User: The target is a DUF2695 domain-containing protein from Bacteroidota.

Target sequence: MPPKEEKQQRRQLHKERAQKDKMEFLRNLPLAQQTITDLFDNLDSELEFNGCEHDYTLTDRFLALQEIKLTDQMIEWFQDNGGYCDCEILWNIEEKFE

Starting nanobody: EVQLAESGGGLVEPGGSLRLSCAASGRFPSIHTLGWGRQAPGKQRELVATIYDDGRTDYVDSVKGRFTISRDNAKNTVYLQMNSLKPEDTAVYYCNAVYRDLDGLKRSSWGQGTQVTVSS

This is the structural model for those sequences.
């Protein structure tokens, strides 16, 4: 196999793996994807003005507007993805939806 | 990069109505989410109404049924129709936008505010 074709094949394999990882992540969401992306917008607005209390106060408030209780299962999912507070949800989790 | 200009505030008697407007300008491809916050003296600013790019809306309980948020995407303008105003609604009202800039970076902007005073 020519070196140029081998390099292109290796790049294609990496893209396919990344696609599969993202699809699996999106299959295992604890909330509708729309609700999660709306949360990111809400946190962007709230954190600029109110700051972070190093807890889930703003997330809990947003979910309550959606008539959703913040459950231990959701908190575990946030923490598994690097979100230990409102600001870390933005910093570490939002990028996984990009 | 997004600049927000509010208008429509003023003095009104209890039970009256006001309509706030906020025009967004600047360099951006689109605005995802628009909203209104308010800040009463000595209190933290609170988001009271939000409208998403698909038209869904959220309101805090204290304004539900009295305030209506709407948007005109062609004009990049958001409105807040405030009915049945109460003295407790007295605050500076700020327009808010969440958008992606031309580099794709997500940003949030707040306007300068417009005073709403509800008094006998």
């Amino acid at each position: 196999m020519p070196p140029k074709e081998e390099k292109q094949q290796r790049r294609q394999l990496h893209k396919e793996r990344a696609q599969k990882d993202k699809m699996e992540f999106l299959r295992n969401l604890p909330l509708a994807q729309q609700t999660i992306t709306d949360l990111f917008d809400n946190l962007d607005s709230e954190l600029e003005f109110n700051g972070c209390e190093h807890d889930y106060t703003l997330t809990d408030r947003f979910l309550a507007l959606q008539e959703i209780k913040l459950t231990d299962q959701m908190i575990e999912w946030f923490q598994d993805n690097g979100g230990y507070c409102d600001c870390e949800i933005l910093w570490n989790i939002e990028e996984k939806f990009e | 990069e997004v600049q927000l200009a509010e208008s429509g505030g003023g003095l009104v008697e209890p039970g009256g109505s006001l309509r706030l407007s906020c025009a967004a300008s600047g360099r951006f491809p689109s605005i995802h989410t628009l909203g209104w916050g308010r800040q009463a003296p000595g209190k933290q600013r609170e988001l009271v109404a939000t409208i998403y790019d698909d038209g869904r809306t959220d309101y805090v309980d204290s304004v539900k049924g009295r305030f209506t948020i709407s948007r005109d995407n062609a004009k990049n303008t958001v409105y807040l129709q405030m009915n049945s105003l109460k003295p407790e609604d007295t605050a500076v009202y700020y327009c808010n936008a969440v958008y992606r800039d031309l580099d794709g970076l997500k940003r949030s902007s707040w306007g300068q505010g417009t005073q709403v005073t509800v008094s006998s």

Reply: All structures here are modelled, and their effects on binding are computed rather than measured.

User: What happens with binder changes His32 to Ile and Thr33 to Met?

Reply: This mutant is predicted to bind much more weakly than the start. In CDR1, His32 only grazes target Asp41, while Thr33 packs against it and forms a hydrogen bond. The mutant has no reliable pose. Losing the threonine hydroxyl may matter, but the changes are not separated.

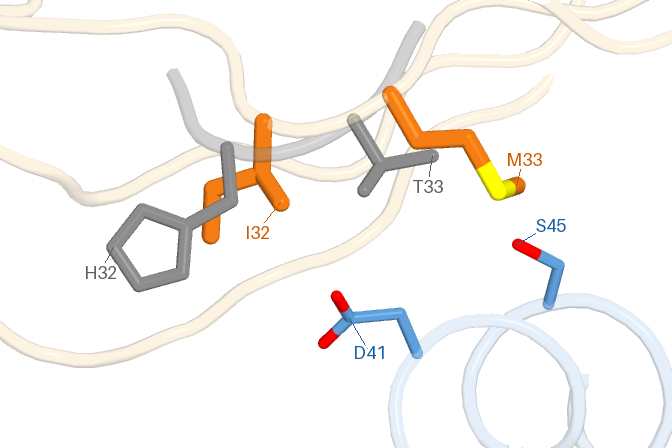
His32 to Ile and Thr33 to Met near target Asp41 and Ser45, with old side chains gray, new ones orange and target residues blue. Throughout, dashed lines are the polar contacts of just the one model drawn; a bond that most other predictions lack is treated as absent in the text.

User: And His32 to Asn alone?

Reply: It is expected to help, and becomes the incumbent, the design that further changes build on. Asparagine brushes target Asp41 just as histidine does, so the contacts do not explain the gain.

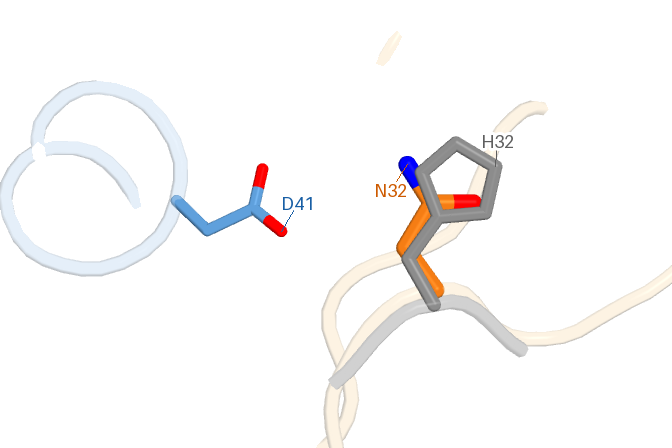
His32 to Asn beside target Asp41.

User: What about Asn96 to Leu with Lys106 to Asn?

Reply: The pair is expected to hurt badly. In the incumbent's CDR3, Asn96 hydrogen-bonds to target Ser45, and Lys106 forms salt bridges with target Asp41, Asp44 and Glu94. The mutant cannot be placed confidently. Leucine's side chain cannot hydrogen-bond and asparagine has no charge, so either loss could be responsible.

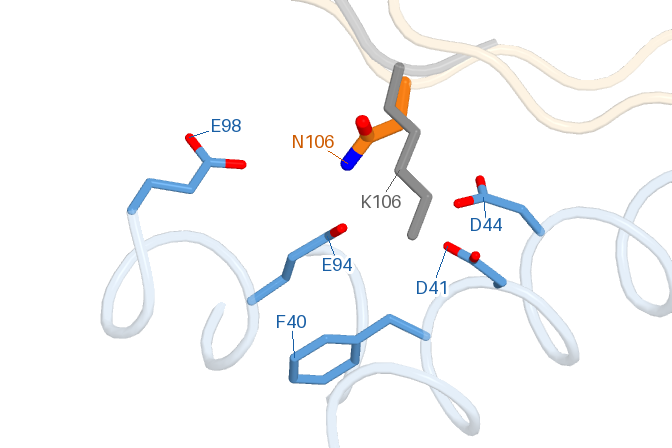
Lys106 to Asn, laid onto the earlier pose, with target Asp41, Asp44 and Glu94.

User: Pro29 to Leu, Tyr52 to Phe and Leu105 to Arg?

Reply: Together they are predicted to make the nanobody bind far more weakly. Binder Pro29 and Leu105 have no steady target contact, while Tyr52 in CDR2 rests against target Asp38. No dependable pose emerges, and no single change can be blamed.

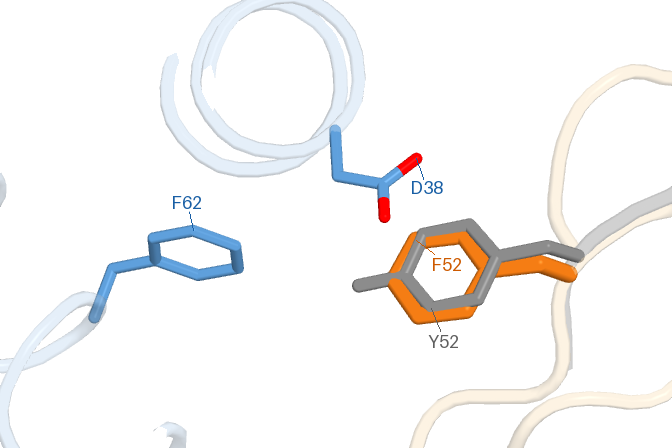
Tyr52 to Phe near target Asp38 and Phe62.

User: What does Tyr52 to Phe do by itself?

Reply: It is also expected to hurt greatly. The ring that lies against target Asp38 loses only its hydroxyl, yet the pose becomes uncertain. The incumbent shows no hydrogen bond from that hydroxyl to the target, so the cause is unclear.

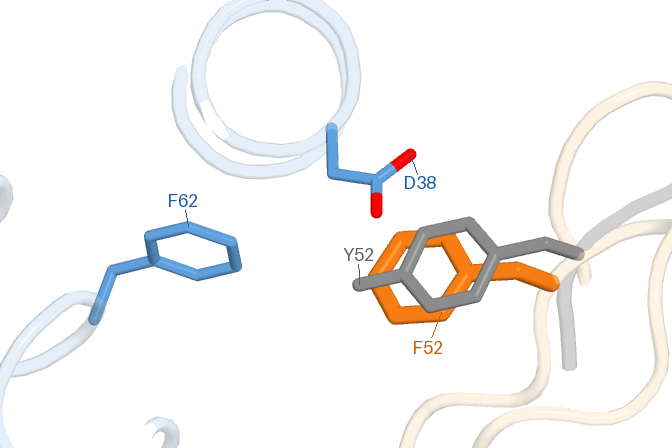
Tyr52 to Phe alone, with target Asp38 and Phe62.

User: Suppose Tyr52 to Phe comes with Arg56 to Ser and Asn96 to Tyr.

Reply: Predicted binding is again much weaker than the incumbent's. Arg56 in CDR2 touches target Gln34 and forms a salt bridge with target Asp38, which serine cannot replace. Tyrosine adds bulk where binder Asn96 bonds to target Ser45. Either could compound the change at 52, but there is no trustworthy pose to inspect.

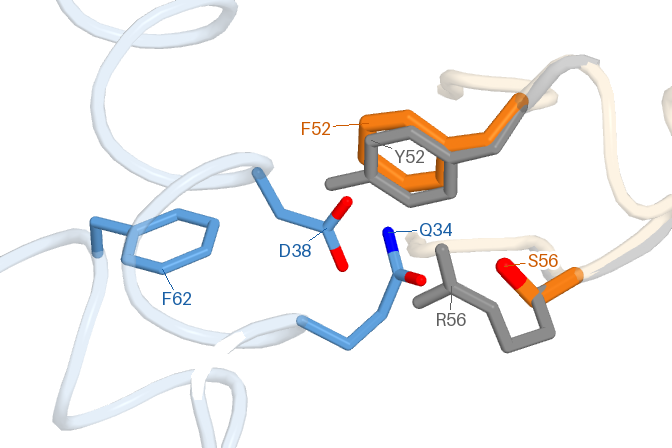
Arg56 to Ser and Tyr52 to Phe, laid onto the earlier pose, with target Gln34, Asp38 and Phe62.

User: How about Tyr52 to His and Val98 to Met?

Reply: This mutant is predicted to bind far more weakly. Histidine puts a smaller, more polar ring where Tyr52 meets target Asp38. Val98 in CDR3 sits against target Asp41 and Asp44, where a longer methionine might not fit. With the pose unresolved, both explanations are tentative.

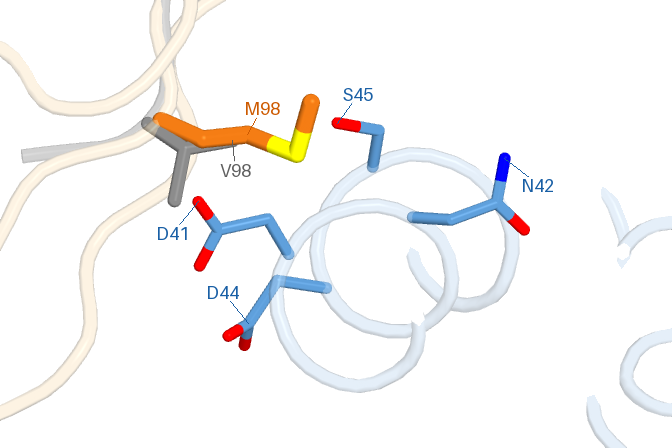
Val98 to Met, laid onto the earlier pose, with target Asp41, Asn42, Asp44 and Ser45.

User: Lys106 to Trp and Ser108 to Asn?

Reply: These are expected to hurt. The incumbent has Lys106's salt bridges, while Ser108 touches target Asp44 and hydrogen-bonds to target Glu48. The mutant docks differently: both new residues lie against target Trp91, with backbone hydrogen bonds linking Trp106 to target Asn92, and Asn108 to target His54 and Glu88. Removing the positive charge may release CDR3 from its acidic patch.

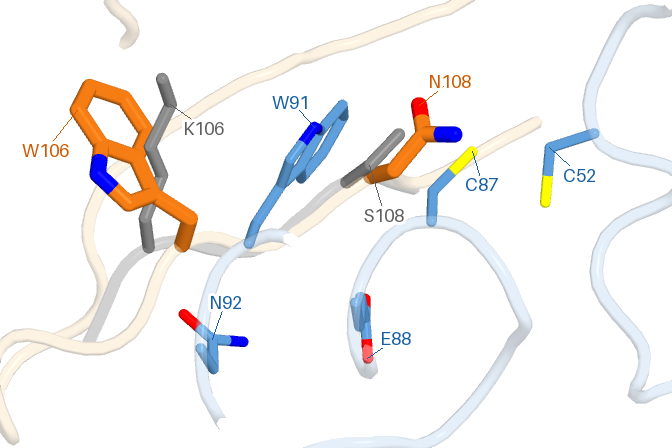
Lys106 to Trp and Ser108 to Asn, with the old binder laid onto the new pose, near target Glu88, Trp91 and Asn92.

User: And just Ser108 to Ala?

Reply: It is predicted to bind much more weakly, with no settled pose. Alanine is similarly small but lacks the hydroxyl, which suggests that the polar contact with target Glu48 matters.

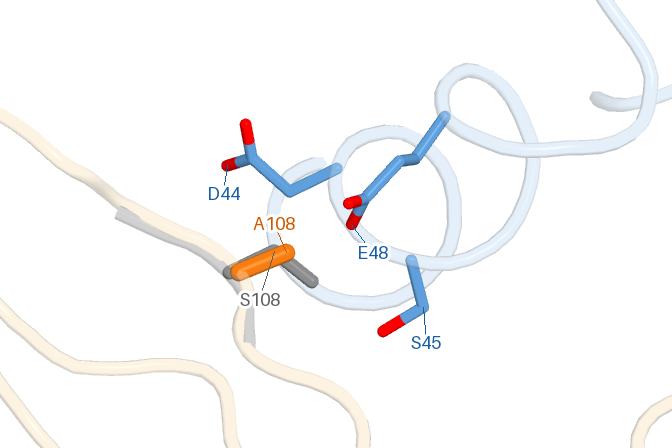
Ser108 to Ala, laid onto the earlier pose, with target Asp44, Ser45 and Glu48.

User: What about Pro29 to Val, Thr33 to Ile and Asp58 to Lys?

Reply: The combination is expected to hurt severely. Binder Pro29 has no lasting contact, but Thr33 hydrogen-bonds to target Asp41, and Asp58 in CDR2 to target Gln66. Isoleucine removes a hydroxyl and lysine reverses a charge; either might explain why no reliable pose appears.

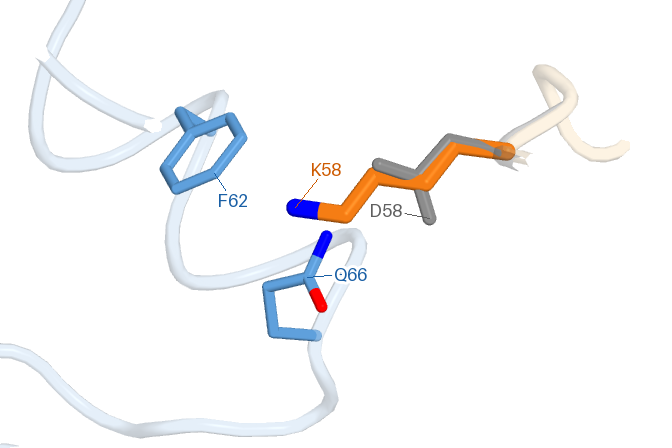
Asp58 to Lys, laid onto the earlier pose, with target Phe62 and Gln66.

User: What about Tyr52 to Phe, Asp58 to Leu and Asp103 to Gly?

Reply: This mutant is predicted to bind more tightly, and all three changes join Asn32 in the incumbent. Leu58 trades the hydrogen bond to target Gln66 for packing against target Phe62, Leu65 and Gln66. Phe52 still meets target Asp38, and binder position 103 has no steady contact before or after. Covering a hydrophobic patch with leucine is a plausible source of the gain, though it is not isolated. Phe52, unfavorable alone, is tolerated in this company.

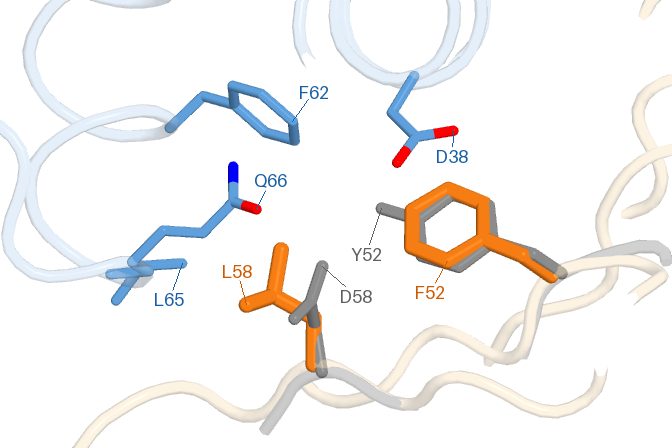
Asp58 to Leu and Tyr52 to Phe with target Asp38, Phe62, Leu65 and Gln66.

User: How do Lys106 to Asn and Ser108 to Asn fare?

Reply: They are expected to hurt a great deal. Asn106 offers a hydrogen bond to target Glu94 in place of lysine's salt bridges, and binder Arg100 loses its bridge to target Glu98. Asn108 touches target Asp44 and bonds to target Glu48, which serine only skims in this incumbent, but that apparently cannot offset the lost charge pairing.

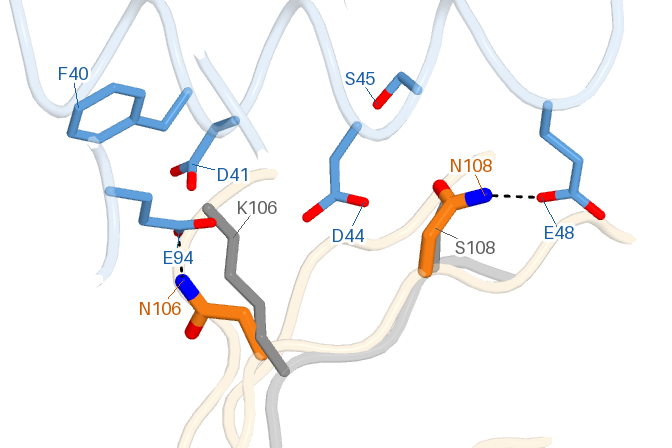
Lys106 to Asn and Ser108 to Asn among target Asp41, Asp44, Glu48 and Glu94.

User: Pro29 to Leu with Asp54 to Gln?

Reply: Tighter binding is predicted, so both enter the incumbent. Binder position 29 still has no steady contact, but Gln54 in CDR2 packs against target Gln34, which aspartate does not. Binder Arg56 leaves that residue and gains a hydrogen bond to target Gln66. A longer, neutral side chain may suit this acidic target better, although Leu29 could contribute indirectly.

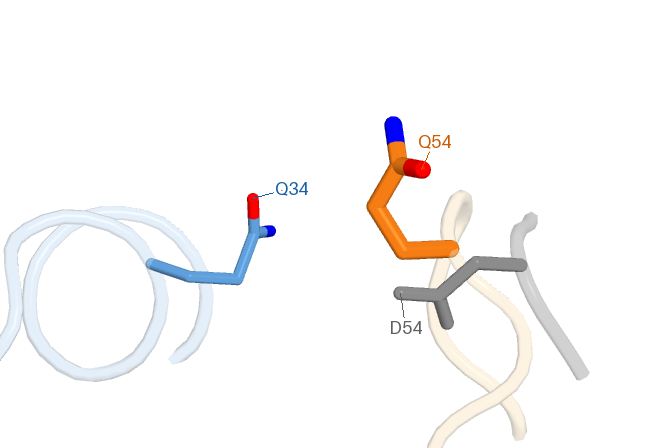
Asp54 to Gln beside target Gln34.

User: What does Ser108 to Tyr do?

Reply: The mutant is predicted to bind more weakly. Tyrosine keeps the hydrogen bond to target Glu48 and packs there instead of on target Asp44. Binder Phe52 and Arg56 gain contacts, but Val98 loses target Asp44 and framework Trp110 loses target Ser45. The large ring may displace its neighbors.

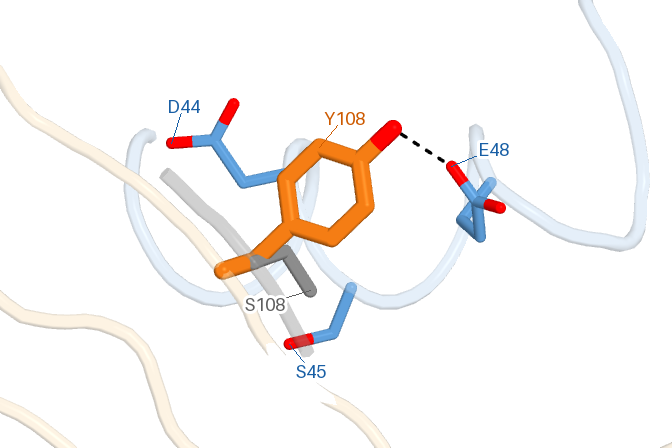
Ser108 to Tyr with target Asp44, Ser45 and Glu48.

User: Phe52 to Tyr, Arg100 to Ser and Ser108 to His?

Reply: This set is expected to hurt. Tyr52 keeps the contact with target Asp38, and His108 hydrogen-bonds to target Asp44 as well as Glu48. However, Ser100 gives up the salt bridge to target Glu98. Binder Lys106 also loses its bridge to target Asp44, though it packs there and bonds to the backbone of target Phe40. The added hydrogen bonds seem not to repay the lost charge pairs.

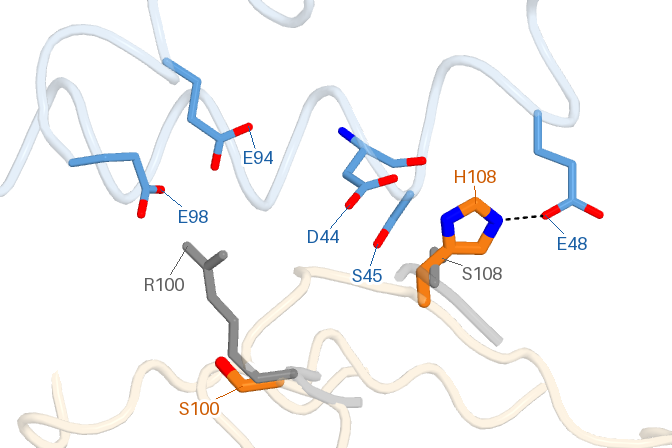
Ser108 to His and Arg100 to Ser with target Asp44, Glu48 and Glu98.

User: And Asn32 to Asp, Val98 to Arg and Arg100 to Gln?

Reply: Much weaker binding is predicted. Arg98 keeps valine's packing and adds salt bridges to target Asp41, Asp44 and Glu94, but binder Lys106 loses its bridge to Asp44, and Gln100 lets go of target Glu98. Arg98 may simply compete for lysine's partners. Binder Asp32 also brings a negative charge near target Asp41, which it still only grazes.

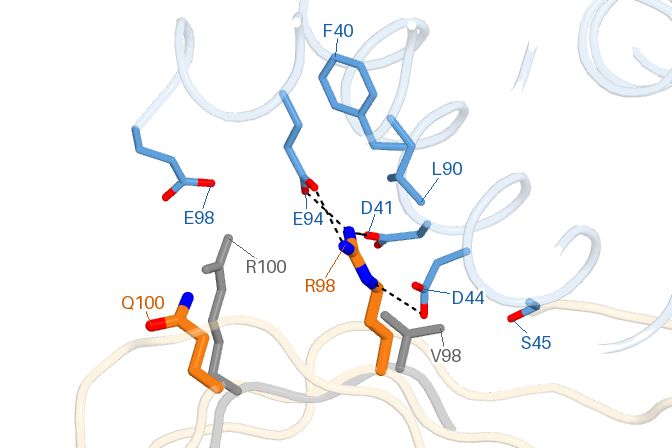
Val98 to Arg and Arg100 to Gln with target Asp41, Asp44, Glu94 and Glu98.

User: What about Leu58 to Phe?

Reply: It is expected to hurt considerably. Phenylalanine still lies against target Phe62 and Leu65 but loses target Gln66. Leucine's branched shape may fit better, though this small difference in contacts hardly explains so large an effect.

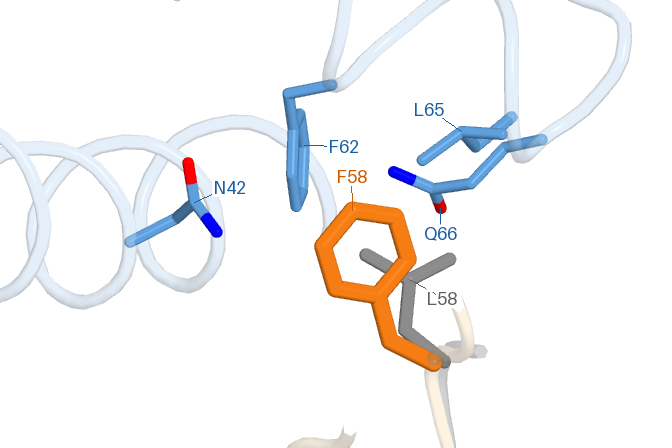
Leu58 to Phe with target Phe62, Leu65 and Gln66.

User: Which design is best overall, and what does this target want?

Reply: The best is the incumbent carrying Pro29 to Leu, His32 to Asn, Tyr52 to Phe, Asp54 to Gln, Asp58 to Leu and Asp103 to Gly. It has a confidently modelled interface and is predicted to bind far more tightly than the start.

Final sequence: EVQLAESGGGLVEPGGSLRLSCAASGRFLSINTLGWGRQAPGKQRELVATIFDQGRTLYVDSVKGRFTISRDNAKNTVYLQMNSLKPEDTAVYYCNAVYRDLGGLKRSSWGQGTQVTVSS

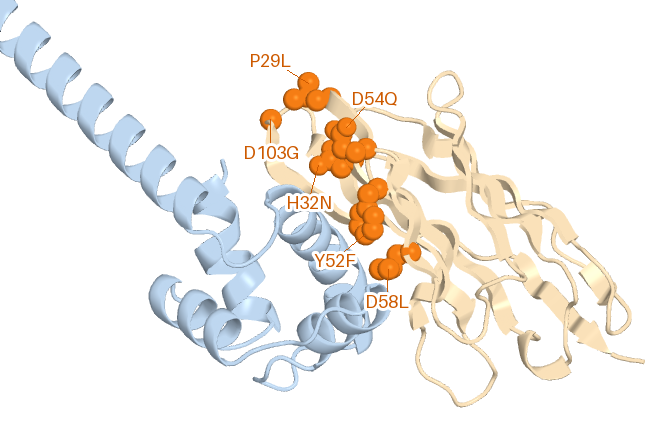
The final complex, with the target pale blue, the binder pale orange and side chains that differ from the start as orange spheres.

The predictions favor positive charges spread across the target's acidic, largely helical face: binder Lys106 against Asp41, Asp44 and Glu94, Arg100 against Glu98, and Arg56 against Asp38. Between them, the favored design keeps compact side chains, with Val98 for packing and Thr33, Asn96 and Ser108 for hydrogen bonds to target Asp41, Ser45 and Glu48, respectively. Framework Arg45, Leu47 and Trp110 cover the target's helix from Ser45 to Phe49.

In CDR2, the predictions favor leucine at 58 against target Phe62 and Leu65, an aromatic ring at 52 and neutral glutamine at 54, though these gains come from combined changes. In CDR1, they prefer asparagine to histidine at 32. They disfavor alanine or tyrosine at binder position 108, phenylalanine at 58, and combinations that remove the interface's positive charges, replace Thr33 or Asn96, or enlarge Val98.